Client: How does an antibody grip a surface where acidic side chains crowd around a few greasy ones? My target is a bacterial YkgJ family cysteine cluster protein: MTDLEFEELCIRCGGCCGSFDGNPCEHLRRDEKGLCYCAIYENRFGWHKTVSRRELECVPIIEKLTEEWIGEHVCAYKRKFEKN

My starting Fv is: VH: QVQLQQPGAELVKPGASVKLSCKASGYTFTYYFLHWVKQRPGRGLEWIGRIDPFFDKPAYNEKFKSKATLQVDKPSSTAYMQLSSLTSEDSAVYYCARGNNIRMDDAAYWGQGTTLTVSS VL: QAVVTQESALTTSPGETVTLTCRSSTGASIIGRQENWVQEKPDHLFTGLIGGRSYKQPGVPARFSGSLIGDKAALTITGGQTEDEAIYFCALRVLFQRVFGGGTKLTVL

Structure prediction before any mutation:
Amino acid sequence: MTDLEFEELCIRCGGCCGSFDGNPCEHLRRDEKGLCYCAIYENRFGWHKTVSRRELECVPIIEKLTEEWIGEHVCAYKRKFEKN
Amino acid sequence: QVQLQQPGAELVKPGASVKLSCKASGYTFTYYFLHWVKQRPGRGLEWIGRIDPFFDKPAYNEKFKSKATLQVDKPSSTAYMQLSSLTSEDSAVYYCARGNNIRMDDAAYWGQGTTLTVSS
Amino acid sequence: QAVVTQESALTTSPGETVTLTCRSSTGASIIGRQENWVQEKPDHLFTGLIGGRSYKQPGVPARFSGSLIGDKAALTITGGQTEDEAIYFCALRVLFQRVFGGGTKLTVL
């Protein structure tokens, strides 16, 4: 699977960036269709702030698949690489 | 201020079921996992499970899958754990706790615990 | 099944630095990312201290910090206080399960 094919799996729900828990990463945005994206996508990895000014570490999604978050059941990567 | 309110004690007979409650206040209920933990004297702490209250999605410790059922009532900001087919092994203090997620945005807070006694 | 091991008891004095450790039987690679530290004081009063990736919970005194030491998770109390006398539990998330250690009784004399 190419890197482009891997990235295109994302349905842009934003859950791993906190879209369902009311305190998302400060760089989380929504486009005209309501789909989530990161305003600093090419430089997203590392420590950032949430909208309430708490610290959040952004890591590659493959490293997050063993983690848990509110709304994780919606994530396309969790659905593809973990059994439902 | 974040609070998780639990009844202090429950007394039940073997073979019955019980539904333990945990009323949350001081935060938005659906934004955090809620965990349930069992404590028996000399046995330490055992994680029972947790629930995603936004999507009503529980996950369980394998040991407790046939014993415990986790539910939420969003309008009342209340979590419930039902324990079935009670035996003396189920006598313990049961805590609810607002758990951490990978975002680590808020402190983990614990309820005061409910002491469950299963006795003839 | 994973076993989480902690010291059963430690003794320190006011003003001293003490370090509690937490080890998993199944592997060190998850230590430092997925451990939580919880304090139990008398009358079953539980307080979360350190979350995953050694994140200090809000309101926790500055003297508490989480870290890695070799293959172990560590809770360090820098300049311990008499009120820090308590039982300290480590909890590790192993895959999608959580396992508590047996707890460390910290005595401050």
């Amino acid at each position: 699977m190419t890197d482009l094919e891997f990235e295109e799996l994302c349905i842009r729900c934003g859950g791993c960036c906190g879209s369902f828990d009311g305190n998302p990463c400060e760089h989380l945005r929504r486009d005209e269709k309501g789909l989530c994206y990161c305003a600093i996508y090419e430089n997203r990895f590392g420590w950032h702030k949430t909208v309430s000014r708490r610290e959040l570490e952004c890591v590659p999604i493959i490293e997050k698949l063993t983690e848990e978050w509110i709304g994780e059941h919606v994530c396309a990567y969790k659905r593809k690489f973990e059994k439902n | 201020q974040v609070q998780l309110q639990q009844p202090g004690a429950e007394l039940v007979k073997p073979g019955a079921s019980v539904k333990l409650s945990c009323k949350a206040s001081g935060y938005t209920f659906t934004y955090y996992f809620l965990h349930w933990v069992k404590q028996r004297p000399g046995r330490g702490l055992e994680w029972i499970g947790r629930i995603d209250p936004f999507f009503d999605k529980p996950a369980y410790n394998e040991k407790f899958k046939s014993k415990a059922t986790l539910q939420v009532d969003k309008p009342s900001s209340t979590a419930y754990m039902q324990l079935s087919s009670l035996t003396s092994e189920d006598s313990a203090v049961y805590y609810c706790a607002r758990g951490n997620n990978i975002r680590m945005d808020d402190a983990a807070y614990w309820g005061q615990g409910t002491t469950l006694t299963v006795s003839s | 099944q994973a076993v989480v091991t902690q010291e059963s008891a430690l003794t320190t004095s006011p003003g001293e630095t003490v370090t509690l450790t937490c080890r998993s039987s199944t592997g060190a690679s998850i230590i430092g990312r997925q451990e939580n530290w919880v304090q139990e004081k008398p009358d079953h009063l539980f307080t979360g201290l350190i979350g995953g990736r050694s994140y200090k919970q809000p309101g926790v005194p500055a003297r508490f910090s989480g870290s890695l030491i070799g293959d172990k998770a560590a809770l360090t109390i820098t300049g311990g206080q008499t009120e820090d006398e308590a039982i300290y539990f480590c909890a590790l998330r192993v895959l999608f399960q959580r396992v508590f250690g047996g707890g460390t009784k910290l005595t401050v004399l």

Consultant: It has to accommodate charge while covering nonpolar patches. All structures and outcomes here are computed, and real binding may differ. Numbering is sequential along each chain; antibody residues carry VH or VL, and the rest are the target's.

Client: Is VH p.Phe33Leu with VL p.Gly32Arg favourable or unfavourable for binding?

Consultant: Favourable, by prediction, so this variant becomes the incumbent. In CDR-H1, VH Leu33 keeps the ring's contacts with Glu68, Trp69 and Ile70, while VL Arg32 adds a salt bridge to Glu57. The pose shifts, and neither mutation can take sole credit.

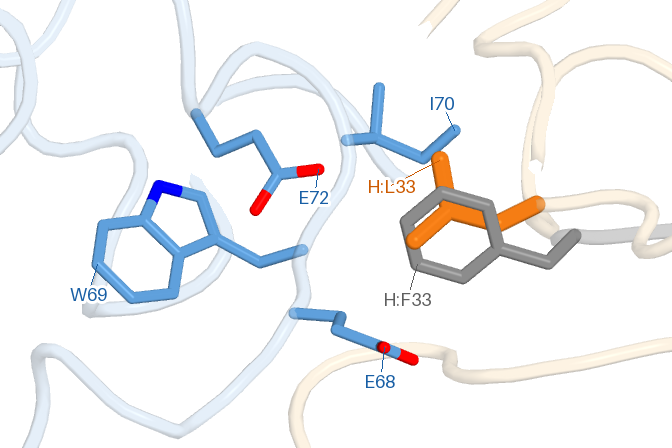
VH p.Phe33Leu near Glu68, Trp69 and Ile70, with the old side chain gray, the new orange and target residues blue. Here and below, any dashes link polar atoms that lie close in one sampled model; the text goes by what most predictions agree on, which may be fewer bonds.

Client: True or false: against the incumbent, VH p.Arg50Glu changes binding very little.

Consultant: False; predicted binding deteriorates sharply. This CDR-H2 arginine pairs with Glu68 and Glu72. Glutamate probably repels both, and no reliable pose emerges.

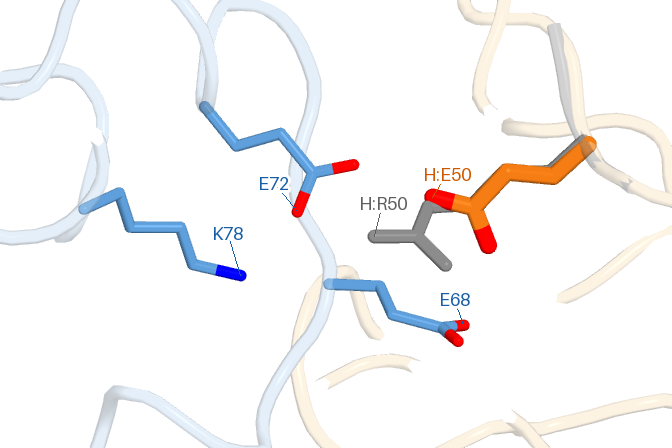
VH p.Arg50Glu overlaid on the earlier pose, near Glu68, Glu72 and Lys78.

Client: What happens to binding with VH p.Arg103Tyr?

Consultant: It is expected to fall steeply. The CDR-H3 arginine rests against Asn23 and Thr50; with tyrosine, the antibody's placement becomes uncertain. Those contacts alone hardly explain so large a drop.

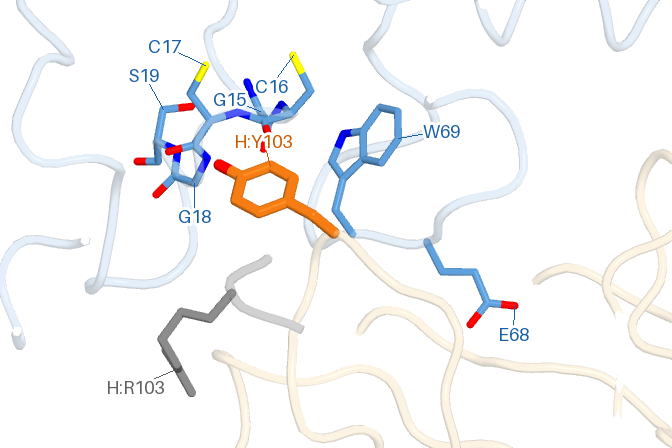
VH p.Arg103Tyr overlaid on the earlier pose, near Cys16, Cys17 and Trp69.

Client: Where does VH p.Phe55Tyr with VH p.Met104Leu stand relative to the incumbent?

Consultant: Far behind in the predictions, without a dependable pose. VH Phe55 lies against Phe20, Gly71 and Val74, and VH Met104 against Trp47. An added hydroxyl or a branched chain might disturb that packing, but this variant cannot separate them.

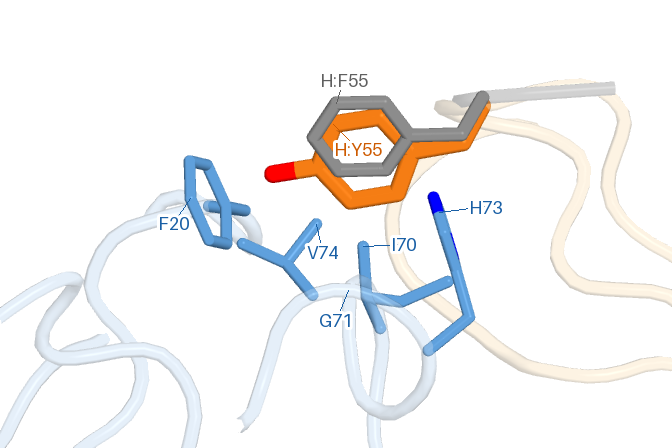
VH p.Phe55Tyr overlaid on the earlier pose, near Phe20, Gly71 and Val74.

Client: Could VH p.Met104Arg cost some grip?

Consultant: No, the modelled grip tightens, and this becomes the incumbent. Arginine keeps methionine's contact with Trp47 and adds a salt bridge and a backbone-to-backbone hydrogen bond with Glu55. Its long stem and charged tip seem to suit an aromatic and an acid together. Nearby, VH Asn100 and VH Asn101 gain hydrogen bonds to Glu68 and Asp21, though VH Arg50 releases Glu68.

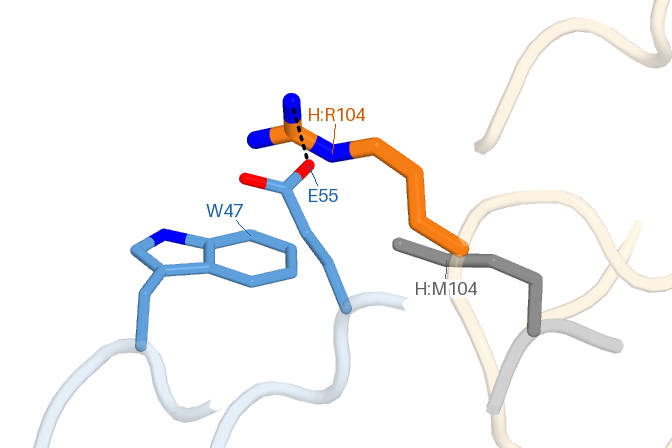
VH p.Met104Arg beside Trp47 and Glu55.

Client: Is VL p.Ile30Ser with VL p.Arg93Lys favourable or unfavourable?

Consultant: Neither; the prediction looks neutral, so the incumbent stays. VL position 30 makes no lasting contact either way. In CDR-L3, lysine keeps arginine's bridge to Glu68, loses the one to Glu72 and hydrogen-bonds to Thr66's backbone. Keeping the positive charge may be enough here.

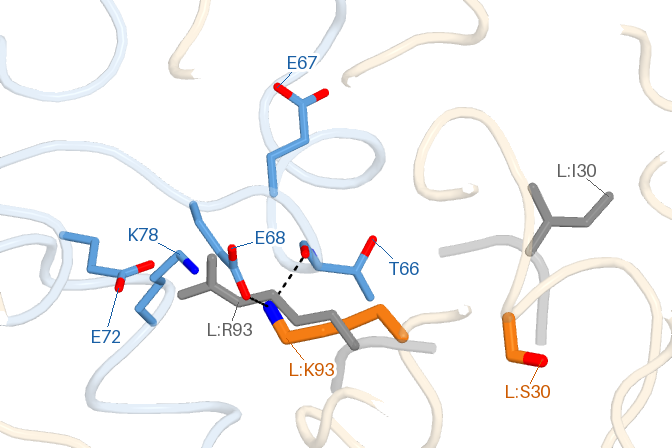
VL p.Arg93Lys and VL p.Ile30Ser, with Thr66, Glu68 and Glu72.

Client: True or false: VH p.Arg103Asn makes little difference.

Consultant: False; computed binding deteriorates greatly. In the current incumbent, VH Arg103 bridges to Asp21, hydrogen-bonds to Asn23's backbone and lies along Thr50, Arg54 and Glu55. Short, neutral asparagine instead meets Leu56, Glu57 and Lys64 in a shifted pose, suggesting that reach and charge matter.

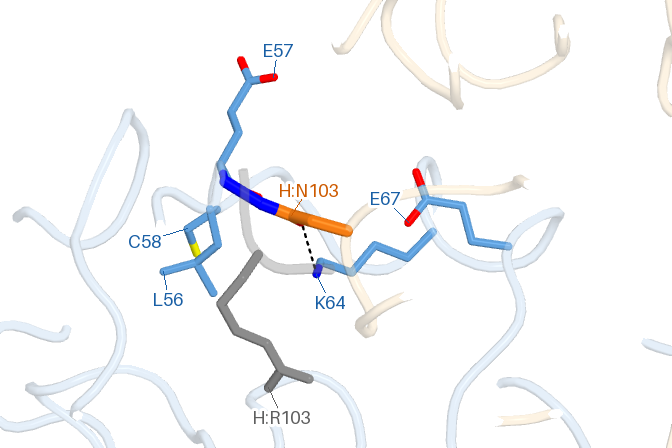
VH p.Arg103Asn near Leu56, Glu57 and Lys64, with the old binder overlaid on the new pose.

Client: How does binding respond to VH p.Arg104Tyr with VL p.Leu95Gln?

Consultant: It is predicted to drop a long way. VH Tyr104 loses arginine's hold on Trp47 and Glu55, VL Gln95 loses leucine's packing against Leu65, Phe81 and Glu82, and the pose moves. Either the missing charge or the lost nonpolar contact could be responsible.

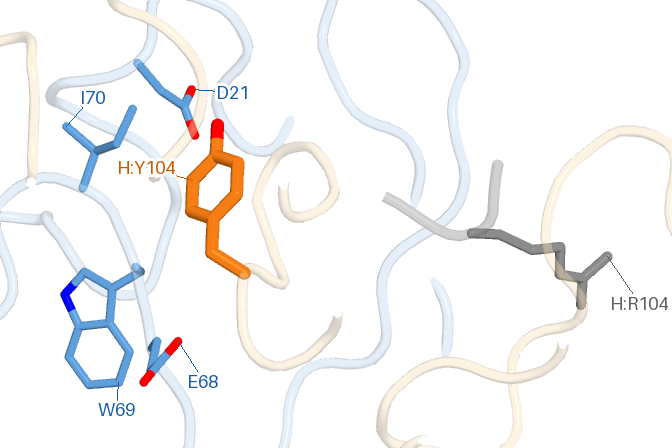
VH p.Arg104Tyr, with Asp21, Glu68 and Trp69 drawn and the old binder overlaid on the new pose.

Client: Where does VL p.Arg98Leu stand?

Consultant: Far behind the incumbent in predicted binding, with no trustworthy pose. Leucine cannot replace this CDR-L3 arginine's salt bridge to Glu68, which appears to be an anchor.

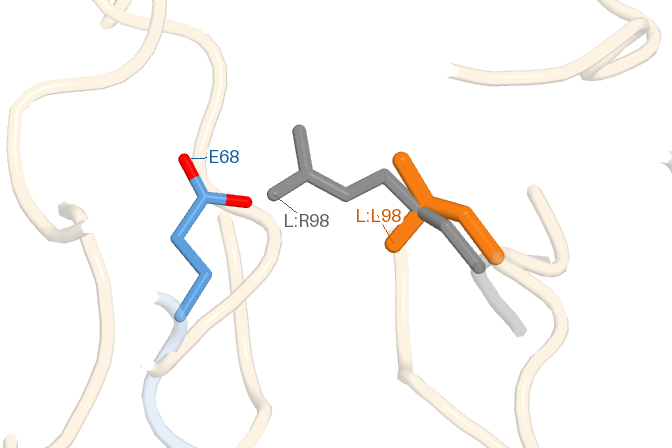
VL p.Arg98Leu overlaid on the earlier pose, beside Glu68.

Client: Could VH p.Lys57Gln with VL p.Arg98Glu loosen the grip?

Consultant: Yes, the modelled grip loosens drastically, leaving no convincing pose. VH Lys57 normally touches His73, while the VL mutation would set an acid against Glu68. Since losing VL Arg98 alone is so costly, the glutamine's effect stays unknown.

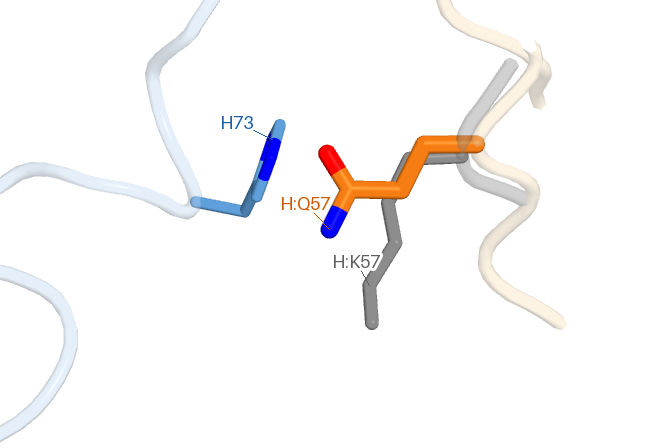
VH p.Lys57Gln overlaid on the earlier pose, beside His73.

Client: Is VH p.Gly99Ala with VH p.Arg103Gln favourable or unfavourable?

Consultant: Strongly unfavourable, as computed. Alanine loses glycine's faint contact with Glu68. Glutamine gives up the Asp21 bridge and only grazes Leu56, Glu57 and Glu67 as the pose shifts. That fits the other replacements of VH Arg103, though alanine may contribute.

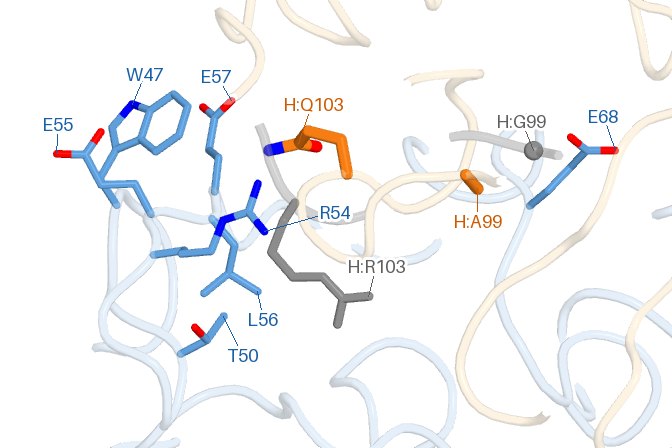
VH p.Arg103Gln and VH p.Gly99Ala, with Leu56, Glu57 and Glu68.

Client: True or false: VH p.Arg104Leu with VL p.Ile31Val leaves binding much as it is.

Consultant: False; predicted binding deteriorates. VH Leu104 still touches Trp47 but forfeits every link to Glu55, and VL Val31 loses isoleucine's slight contact with Thr66. Losing Glu55 is the likelier cause, although the mutations come together.

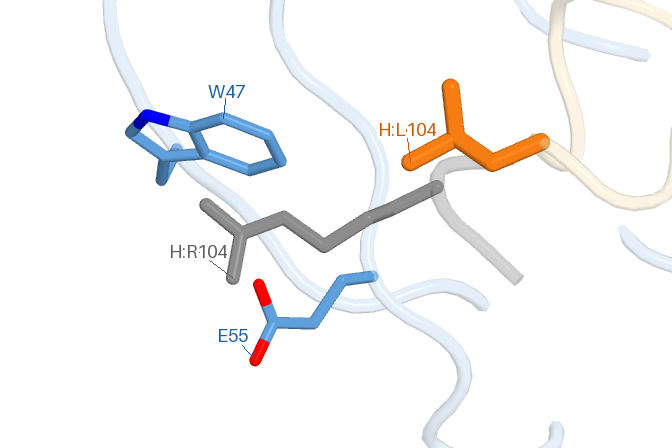
VH p.Arg104Leu beside Trp47 and Glu55.

Client: What happens with VH p.Tyr32Asn?

Consultant: Binding is expected to go down. This CDR-H1 tyrosine only brushes Arg54 and Ile70, and asparagine still brushes Ile70. The contacts leave the loss largely unexplained.

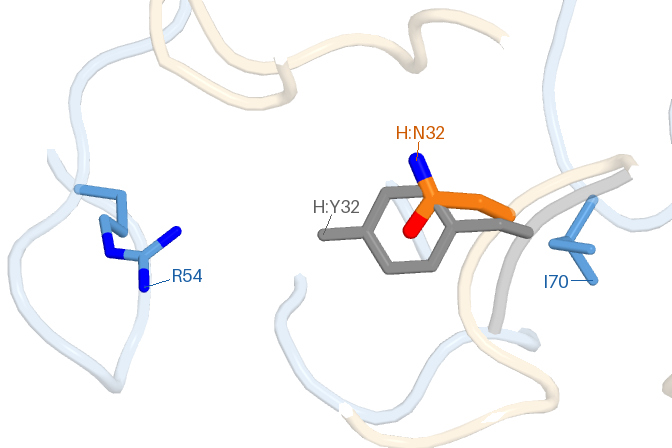
VH p.Tyr32Asn near Arg54 and Ile70.

Client: How does VH p.Asp52Ser compare with the incumbent?

Consultant: It falls far behind in the predictions, with no settled pose. The CDR-H2 aspartate sits against Ile70 and hydrogen-bonds to Gly71's backbone. Serine may be too short to do that, so even this acidic site has room for a well-placed acid.

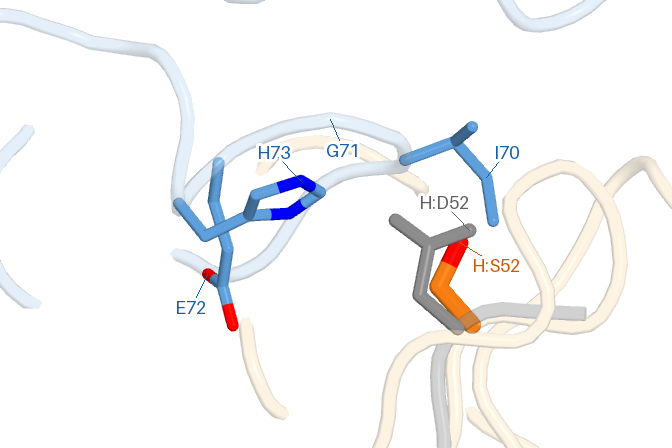
VH p.Asp52Ser overlaid on the earlier pose, near Ile70 and Gly71.

Client: Could VH p.Phe55Tyr alone cost some grip?

Consultant: Yes, the computed grip loosens severely. Phenylalanine nestles against Phe20, Gly71 and His73, whereas tyrosine hydrogen-bonds to the backbones of Asp21 and Asn23 in a shifted pose. The hydroxyl seems ill-suited to the original niche, which could also account for the earlier variant carrying it.

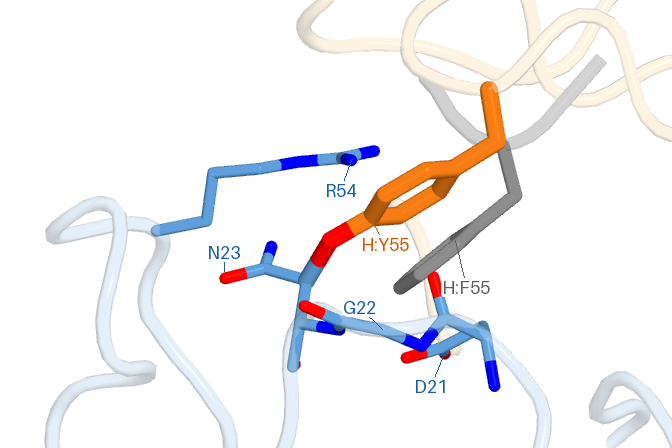
VH p.Phe55Tyr near Asp21 and Asn23, with the old binder overlaid on the new pose.

Client: Which design is best overall?

Consultant: The one carrying VH p.Phe33Leu, VH p.Met104Arg and VL p.Gly32Arg. It is predicted to bind far better than the start, with a confidently modelled interface, although VL Arg32's bridge to Glu57 does not persist in it. Its sequence is: VH: QVQLQQPGAELVKPGASVKLSCKASGYTFTYYLLHWVKQRPGRGLEWIGRIDPFFDKPAYNEKFKSKATLQVDKPSSTAYMQLSSLTSEDSAVYYCARGNNIRRDDAAYWGQGTTLTVSS VL: QAVVTQESALTTSPGETVTLTCRSSTGASIIRRQENWVQEKPDHLFTGLIGGRSYKQPGVPARFSGSLIGDKAALTITGGQTEDEAIYFCALRVLFQRVFGGGTKLTVL

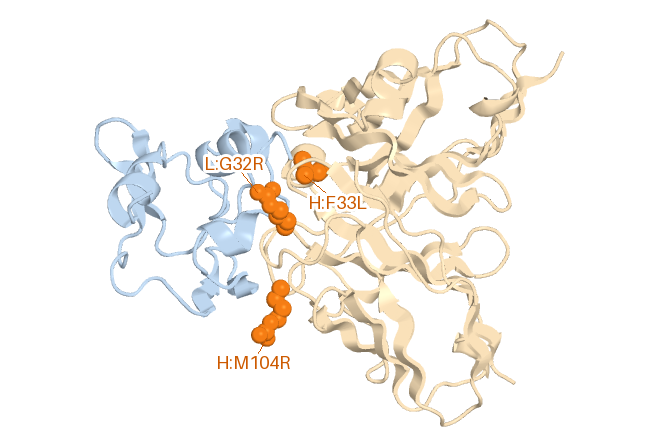
The final complex, with the target pale blue, the binder pale orange and the changed side chains as orange spheres.

Client: So what does this target want?

Consultant: The predictions favour arginines placed against particular acids: VH Arg103 at Asp21, VH Arg104 at Glu55 and Trp47, VH Arg50 at Glu72, and VL Arg98 at Glu68. Lysine appears tolerable at VL position 93. They also favour VH Asp52 at Gly71's backbone, an unadorned phenylalanine at VH position 55 beside Phe20, and keeping VH Tyr32. Leucine or phenylalanine at VH position 33 covers Trp69 and Ile70. They disfavour acids facing Glu68 or Glu72, neutral replacements for the anchoring arginines, and a hydroxyl on VH Phe55.